Scientist: A glutamate flanked by two prolines sits in a loop at this site on our target, the eukaryotic cyclin-dependent kinases regulatory subunit.

The target sequence is: MGEDEGSKQIYYSDKYFDEQYEYRHVTLPRELLKQVPKTHLMSEEEWRSLGVQQSLGWVHYMIHEPEPHILLFRRPLSKDEQK

The starting antibody Fv is: VH: EVTLKESGPALVKPTQTLTLTCTFSGFSLSEPLVGVGWIRQPPGKALEWLANILGSGAKHYNPSLKNRLTISKDTSKNQVVLTMTNMDPVDTATYYCARGILIFHDVWGQGTMVTVSS VL: DIQMTQSPSSLSASVGDRVTITCLASYDIFNILAWYQQKPGKAPKLLIYAASNLQSGVPSRFSGSGSGTDYTLTISSLQPEDFATYYCQQLADRPLTFGGGTKVEIK

Structure prediction before any mutation:
Amino acid sequence: MGEDEGSKQIYYSDKYFDEQYEYRHVTLPRELLKQVPKTHLMSEEEWRSLGVQQSLGWVHYMIHEPEPHILLFRRPLSKDEQK
Amino acid sequence: EVTLKESGPALVKPTQTLTLTCTFSGFSLSEPLVGVGWIRQPPGKALEWLANILGSGAKHYNPSLKNRLTISKDTSKNQVVLTMTNMDPVDTATYYCARGILIFHDVWGQGTMVTVSS
Amino acid sequence: DIQMTQSPSSLSASVGDRVTITCLASYDIFNILAWYQQKPGKAPKLLIYAASNLQSGVPSRFSGSGSGTDYTLTISSLQPEDFATYYCQQLADRPLTFGGGTKVEIK
């Protein structure tokens, strides 16, 4: 998951963590870029419609302006996962 | 003040493996989205992106060179290492490391010239 | 691979001139493009990201524009320190390809 998979697939990074959240980033292939909104964070319905497949609770929380096709996701850690 | 410095051999023989080290200061790869990438420039020619690694451990490689490249990091030493196997004279270039967010690069090192010849 | 065709390959200009440099992408890159300045013997310096956003510390005489496959870097009034080679780079798809460069020389 942390390795380059090439340009034709949706790439899913490994998860990384802070004290409150788990995070991942998802890179969309160029064929989907037309569908990526430039000015708003995507709802779950929107990013699932692009073909992003991940469990519940993930929030598109930030747009990385230089590379908006790299979607930044986070979700809260459970009480048992918090350090 | 963010700085990066490339180090490694100035001369490599064909078929040998090149190992380059990027030593940096003013930032840390403990931050998951911060990254270091490698870019090369043959004399008088255009820049070519090679690879990058993020604090999260995510790695990205130029697909045309993927079988020849390995990138790794040592967060405690503020270092990123690139190895490139089976060197050839066409690989003669100045090699740069650069810091950025994800694969975008905003601060570059001075570069180190690597010549590949017998 | 997305090819970046940069033009002109070189140009001569005088201090005070308006200079325009063009990059054409072989595919739509959706404004996911950066511009760099490189002086001889030195590393590239980022000028513009996301096609039109000026990097912090870069003089306002530099601007970027364009969309789709066609992108332009403009220097509104060329200064002595602007004689350099300029590169575009697309970041929409791997490999992250650069244009061939435009050398801006003193006339």

Colleague: That is Glu67. Numbering runs sequentially along each chain; antibody residues carry VH or VL, and the rest are the target's. Nothing here is assayed, so every structure and every effect on binding is a model's prediction.

Scientist: In CDR-H3, VH Phe104 lies against Pro66 and Glu67, with a backbone hydrogen bond to the latter. What does F104L do?

Colleague: The modelled interface improves, and this mutant becomes the baseline. Leucine keeps Pro66 and the backbone bond, although it and VL Leu91 no longer pack against Glu67. VH Ile103 gains Ile70, so a smaller side chain may let the loop settle differently.

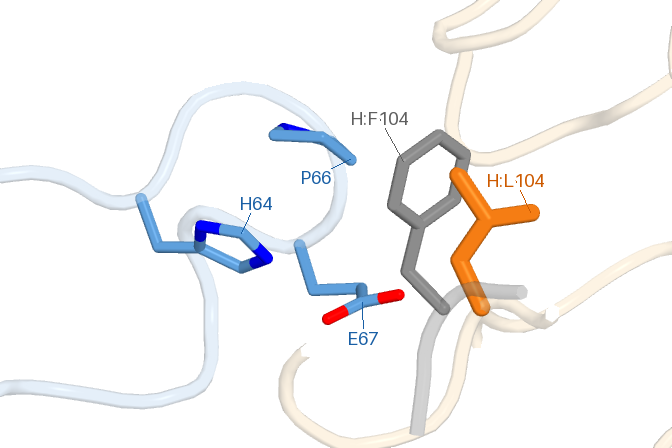
VH F104L beside His64, Pro66 and Glu67, with the old side chain gray, the new one orange and target residues blue. These views use one predicted model apiece and draw its polar contacts as dashes; the text follows the consensus of the predictions, so the two can differ.

Scientist: VL Phe30, in CDR-L1, rests on the helical residues Leu33 and Lys34. What about F30R?

Colleague: Predicted affinity decreases sharply, and no reliable bound arrangement emerges. Arginine probably brings positive charge too close to Lys34 and Lys38.

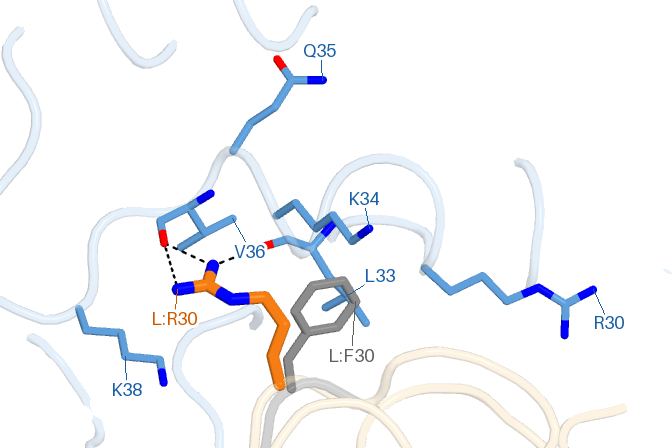
VL F30R near the target's Arg30, Leu33, Lys34 and Lys38.

Scientist: The framework residue VL Tyr49 touches Pro66. How does Y49N fare?

Colleague: Predicted affinity holds about level, so tyrosine stays. Asparagine still meets Pro66, though VH Leu102 loses His25. The proline contact apparently needs no aromatic ring.

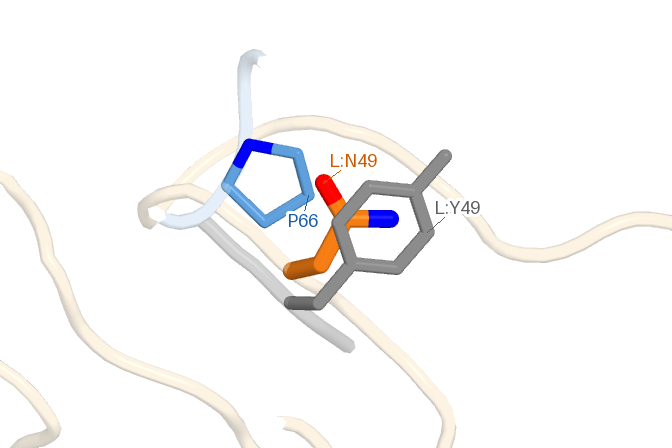
VL Y49N beside Pro66.

Scientist: VH Leu104 has the Pro66 contact and the backbone bond to Glu67. And L104I?

Colleague: The modelled interface is about as good, and leucine remains. Isoleucine preserves both interactions, while a hydrogen bond from VL Asn53 to Glu65 drops out. Either aliphatic shape seems to fit.

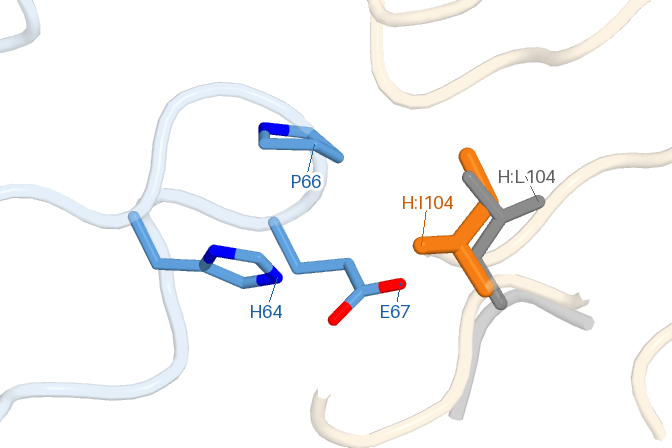
VH L104I with His64, Pro66 and Glu67.

Scientist: Back at VL Phe30, against Leu33 and Lys34, what does F30D do?

Colleague: Predicted affinity increases, giving a new baseline. Aspartate keeps both contacts and forms salt bridges with Lys34 and Lys38. VL Asp28 also pairs with Lys34, and VL Ile32 reaches Leu33. Negative charge plausibly suits this basic patch.

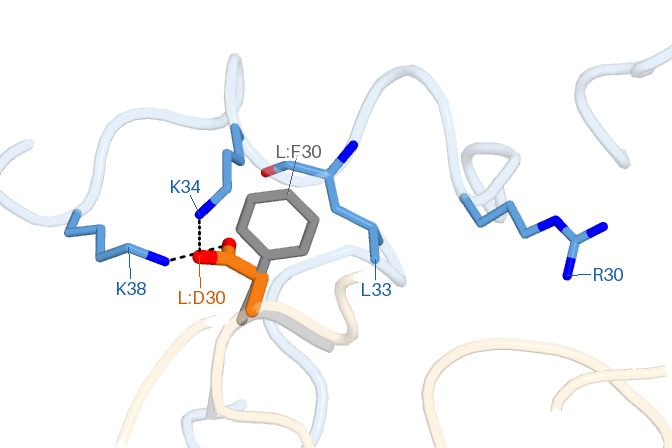
VL F30D among the target's Arg30, Leu33, Lys34 and Lys38.

Scientist: VH Leu54, in CDR-H2, only grazes His25. What happens with L54Y?

Colleague: That substitution is expected to hurt. Tyrosine finds no stable partner, and VL Leu91 loses its backbone hydrogen bond to His69. The larger ring may shift how the antibody sits.

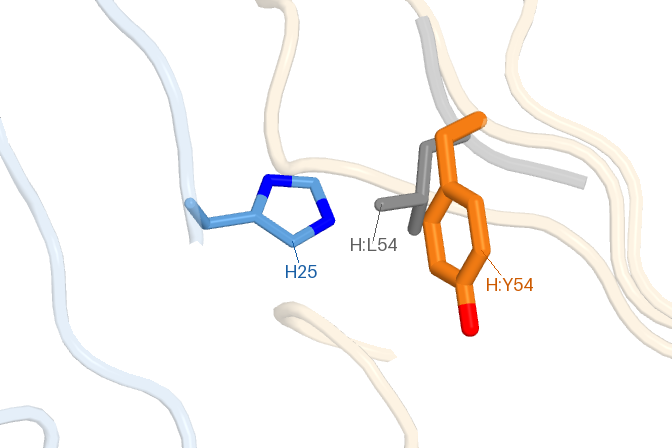
VH L54Y near His25.

Scientist: VL Ala50, in CDR-L2, sits just within reach of Glu65 and Pro66. What about A50N?

Colleague: The modelled interface deteriorates. Asparagine merely brushes Glu65, while VL Asp30 gains a backbone hydrogen bond to Lys38. These contacts do not explain the decline.

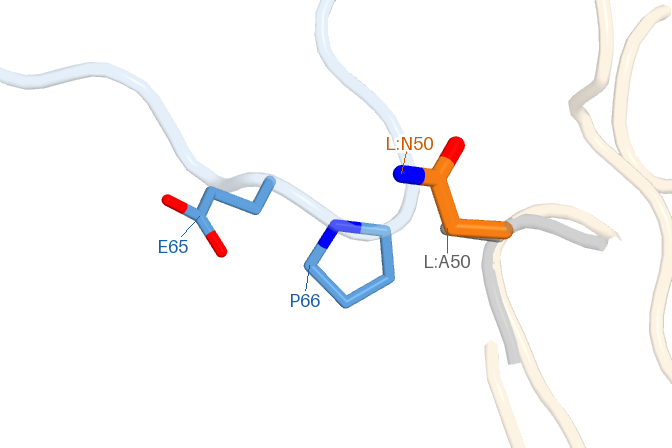
VL A50N beside Glu65 and Pro66.

Scientist: VL Tyr27, in CDR-L1, leans on the target's Arg30. How does Y27E compare?

Colleague: Predicted affinity decreases. Glutamate keeps the contact and adds a salt bridge, but VL Ile32 loses Glu67 and VL Leu91 loses its bond to His69. The cost at the target loop may outweigh the new charge pair.

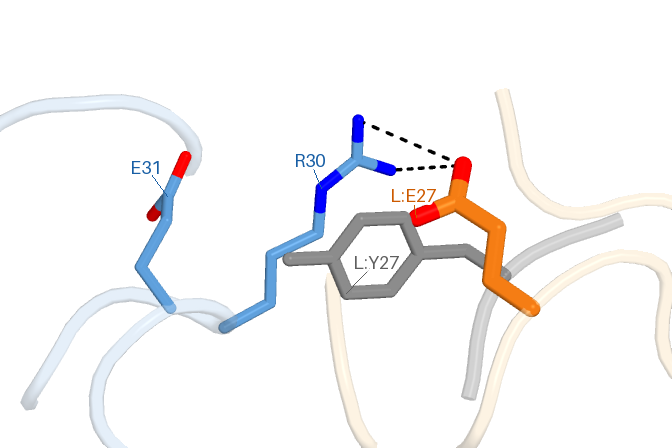
VL Y27E with the target's Arg30 and Glu31.

Scientist: VH Pro32 in CDR-H1 touches Tyr16, and VL Ala92 in CDR-L3 has a backbone bond to His69. What if VH P32W and VL A92T come together?

Colleague: The pair is expected to hurt. Tryptophan spreads over Tyr16, Phe17, Asp18 and Tyr23, while threonine keeps the bond and adds Leu33. The broader contact leaves the result unexplained, and neither substitution can be singled out.

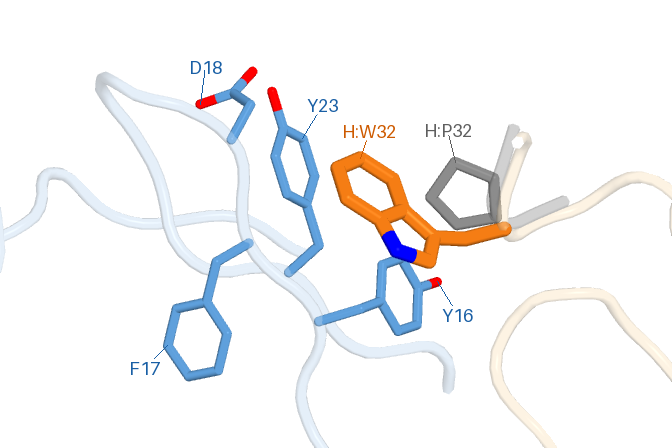
VH P32W with Tyr16, Phe17, Asp18 and Tyr23.

Scientist: VH Leu104 meets Pro66 and Glu67, while VL Asp30 bridges to Lys34 and Lys38. What about VH L104Y with VL D30E?

Colleague: The modelled interface deteriorates severely, and the mutant has no dependable docking position. Tyrosine may crowd the loop, consistent with leucine being favored over phenylalanine there, but the longer acid could also contribute.

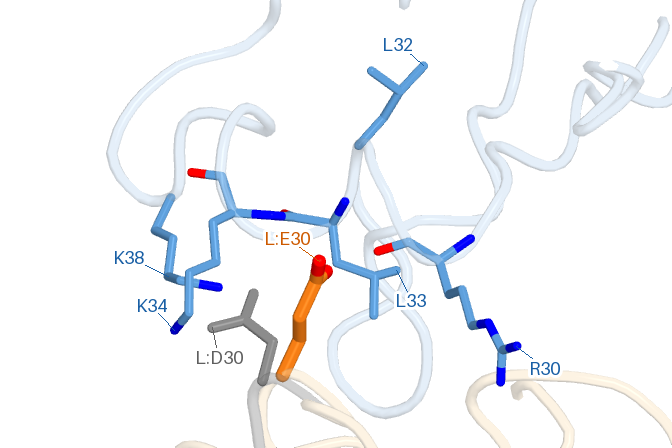
VL D30E, laid onto the baseline's pose, near the target's Leu33, Lys34 and Lys38.

Scientist: VH Leu102, in CDR-H3, nestles among His25, His64 and Ile70. What does L102Y do?

Colleague: Predicted affinity decreases steeply, and the antibody can no longer be placed with confidence. That recess probably lacks room for a long, rigid ring with a polar tip.

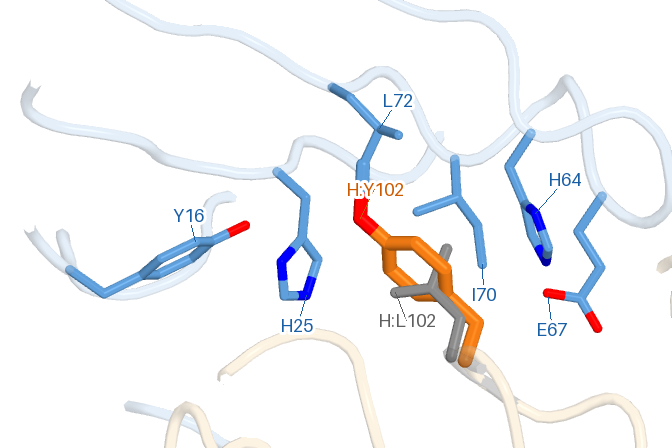
VH L102Y amid Tyr16, His25, His64, Glu67, Ile70 and Leu72.

Scientist: VL Tyr27 and VL Asp93 both touch the target's Arg30, and the aspartate, in CDR-L3, forms a salt bridge with it. How about Y27F with D93Q?

Colleague: Little change is predicted, so the baseline stands. Phenylalanine still lies against Arg30, while glutamine hydrogen-bonds to it and touches Ser7. A neutral polar partner may be able to replace the salt bridge.

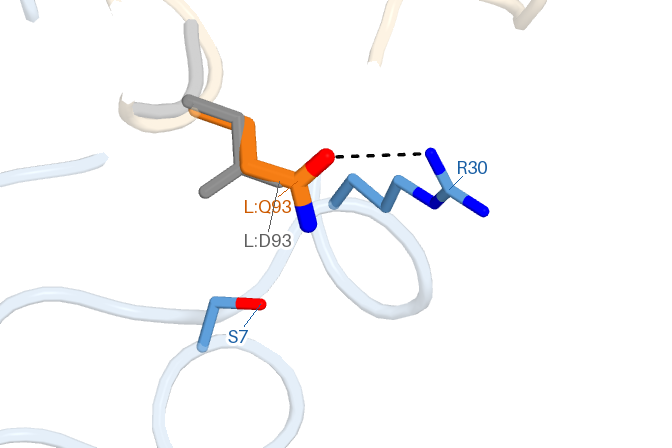
VL D93Q beside the target's Ser7 and Arg30.

Scientist: VH Ile103 in CDR-H3 contacts Glu67 and Ile70, and VL Asn53 in CDR-L2 skims Glu65. What comes of VH I103S with VL N53T?

Colleague: The modelled interface improves greatly, and both enter the baseline. Serine bonds to Glu67 through backbone and side chain, while threonine hydrogen-bonds to Glu65 and rests against it. VL Ala50 also closes on Glu65, and VL Leu91 regains Glu67. Small hydroxyl side chains probably suit these carboxylates, though their separate contributions are unknown.

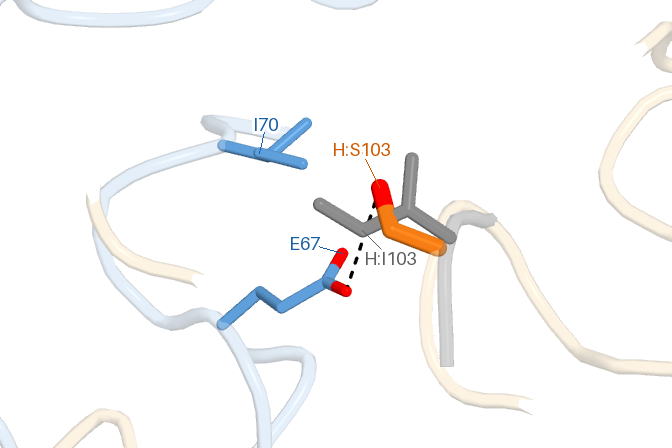
VH I103S with Glu67 and Ile70.

Scientist: Returning to VL Tyr27 and VL Asp93 around the target's Arg30, what about Y27F with D93I?

Colleague: This mutant is expected to hurt badly. Both new residues touch Arg30, but the salt bridge disappears and VL Ile2 loses its contact there. Since Y27F is tolerated alongside glutamine, leaving the arginine without a polar partner is the likelier cause, although the baselines differ.

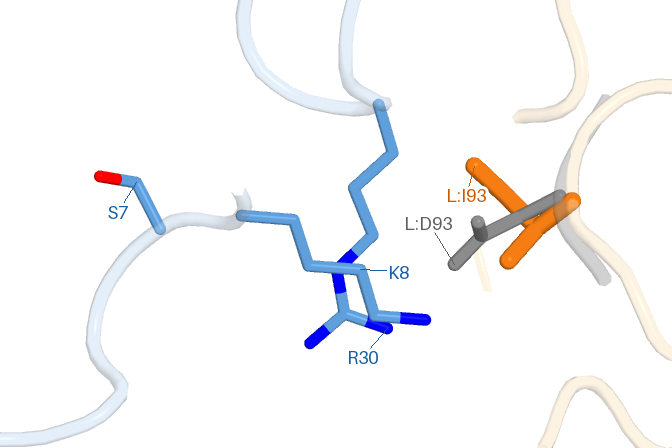
VL D93I near the target's Ser7, Lys8 and Arg30.

Scientist: VL Thr53 both packs against Glu65 and hydrogen-bonds to it. And T53S?

Colleague: Predicted affinity is essentially unchanged, and threonine stays. Serine retains the bond without the packing, suggesting that the methyl group adds little.

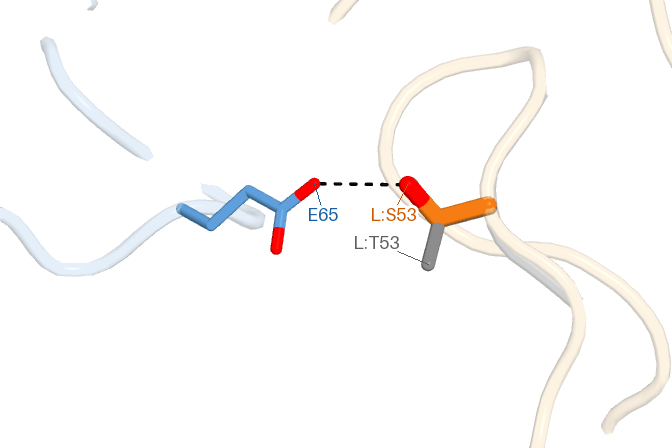
VL T53S beside Glu65.

Scientist: VL Asp30 touches Leu33 and Lys34, pairs with both nearby lysines and has a backbone bond to Lys38. What does D30M do?

Colleague: It is expected to make little difference, so aspartate remains. Methionine gives up the salt bridges but keeps the packing and backbone bond. Negative charge therefore looks dispensable in this baseline, perhaps because nonpolar contact compensates.

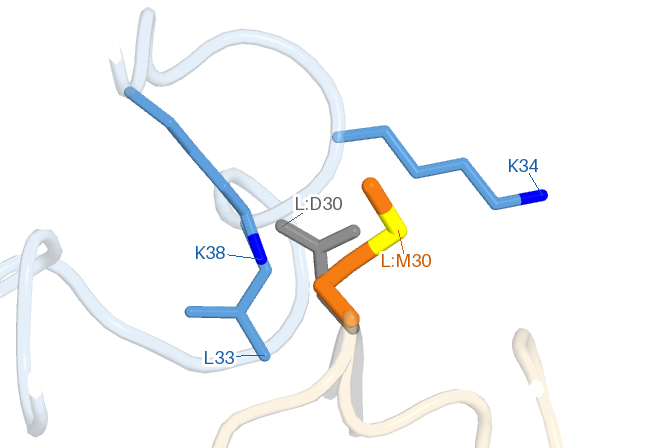
VL D30M with the target's Leu33, Lys34 and Lys38.

Scientist: VH His60, in CDR-H2, sits against Tyr11. How does H60I fare?

Colleague: The modelled interface comes out about even, and histidine stays. Isoleucine touches Asp4 instead, as does VL Arg94, and VH Tyr61 reaches Glu3, but VL Leu91 loses its bond to His69. Gains near the target's amino terminus may simply offset the losses.

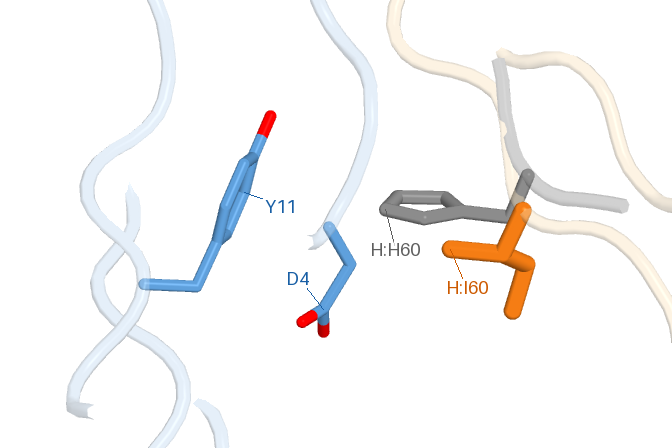
VH H60I with Asp4 and Tyr11.

Scientist: What about D30Y at VL Asp30, with its contacts to Leu33, Lys34 and Lys38?

Colleague: Predicted affinity hardly moves, and the baseline holds. Tyrosine keeps the packing and backbone bond, while the salt bridges vanish, including that of VL Asp28. The position seems to accept quite different shapes when they carry no positive charge.

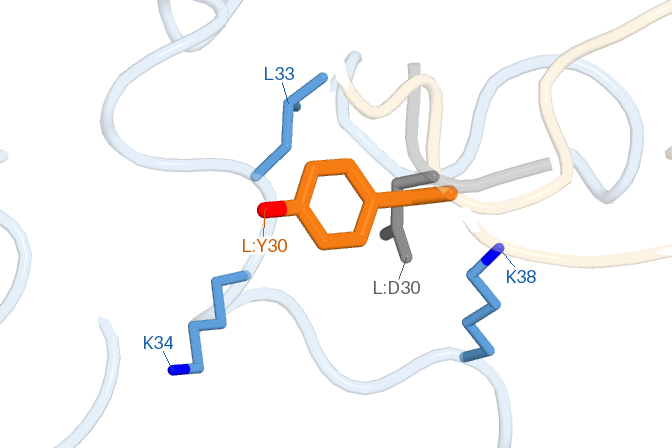
VL D30Y beside the target's Leu33, Lys34 and Lys38.

Scientist: Which design ranks best overall?

Colleague: The one carrying VH I103S and F104L with VL F30D and N53T. Its interface is confidently modelled, and its predicted affinity is far above that of the start.

Its sequence is: VH: EVTLKESGPALVKPTQTLTLTCTFSGFSLSEPLVGVGWIRQPPGKALEWLANILGSGAKHYNPSLKNRLTISKDTSKNQVVLTMTNMDPVDTATYYCARGILSLHDVWGQGTMVTVSS VL: DIQMTQSPSSLSASVGDRVTITCLASYDIDNILAWYQQKPGKAPKLLIYAASTLQSGVPSRFSGSGSGTDYTLTISSLQPEDFATYYCQQLADRPLTFGGGTKVEIK

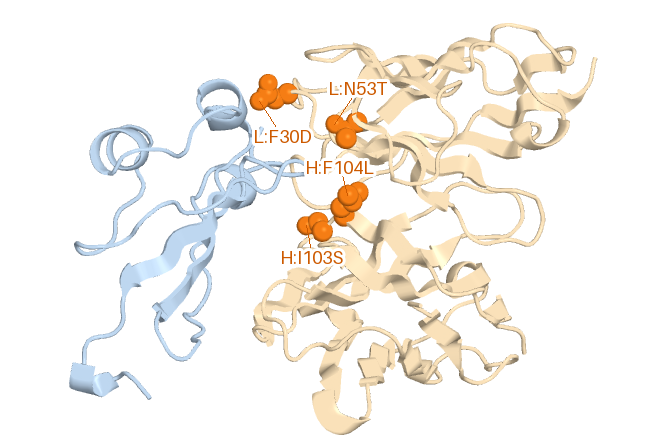
The whole final complex, with the target pale blue, the binder pale orange and the side chains that differ from the start as orange spheres.

Scientist: So what does this target want from a binder?

Colleague: The predictions favor a close fit around the loop from His64 to His69. That means leucine at VH 102 among His25, His64 and Ile70, and leucine or isoleucine at VH 104 against Pro66. Small hydroxyl residues at VH 103 and VL 53 are favored as a pair, facing Glu67 and Glu65, while VL Leu91 and VL Ala92 hold His69 through backbone bonds.

On the helical side, they favor an aromatic ring at VL 27 and a polar partner for Arg30, such as aspartate or glutamine, at VL 93. VL 30 can be aspartate, methionine or tyrosine.

They argue against arginine beside the lysines, tyrosine at VH 102 or VH 54, asparagine at VL 50 and glutamate at VL 27. Aromatic bulk at VH 104 and a nonpolar residue at VL 93 are probably best avoided too.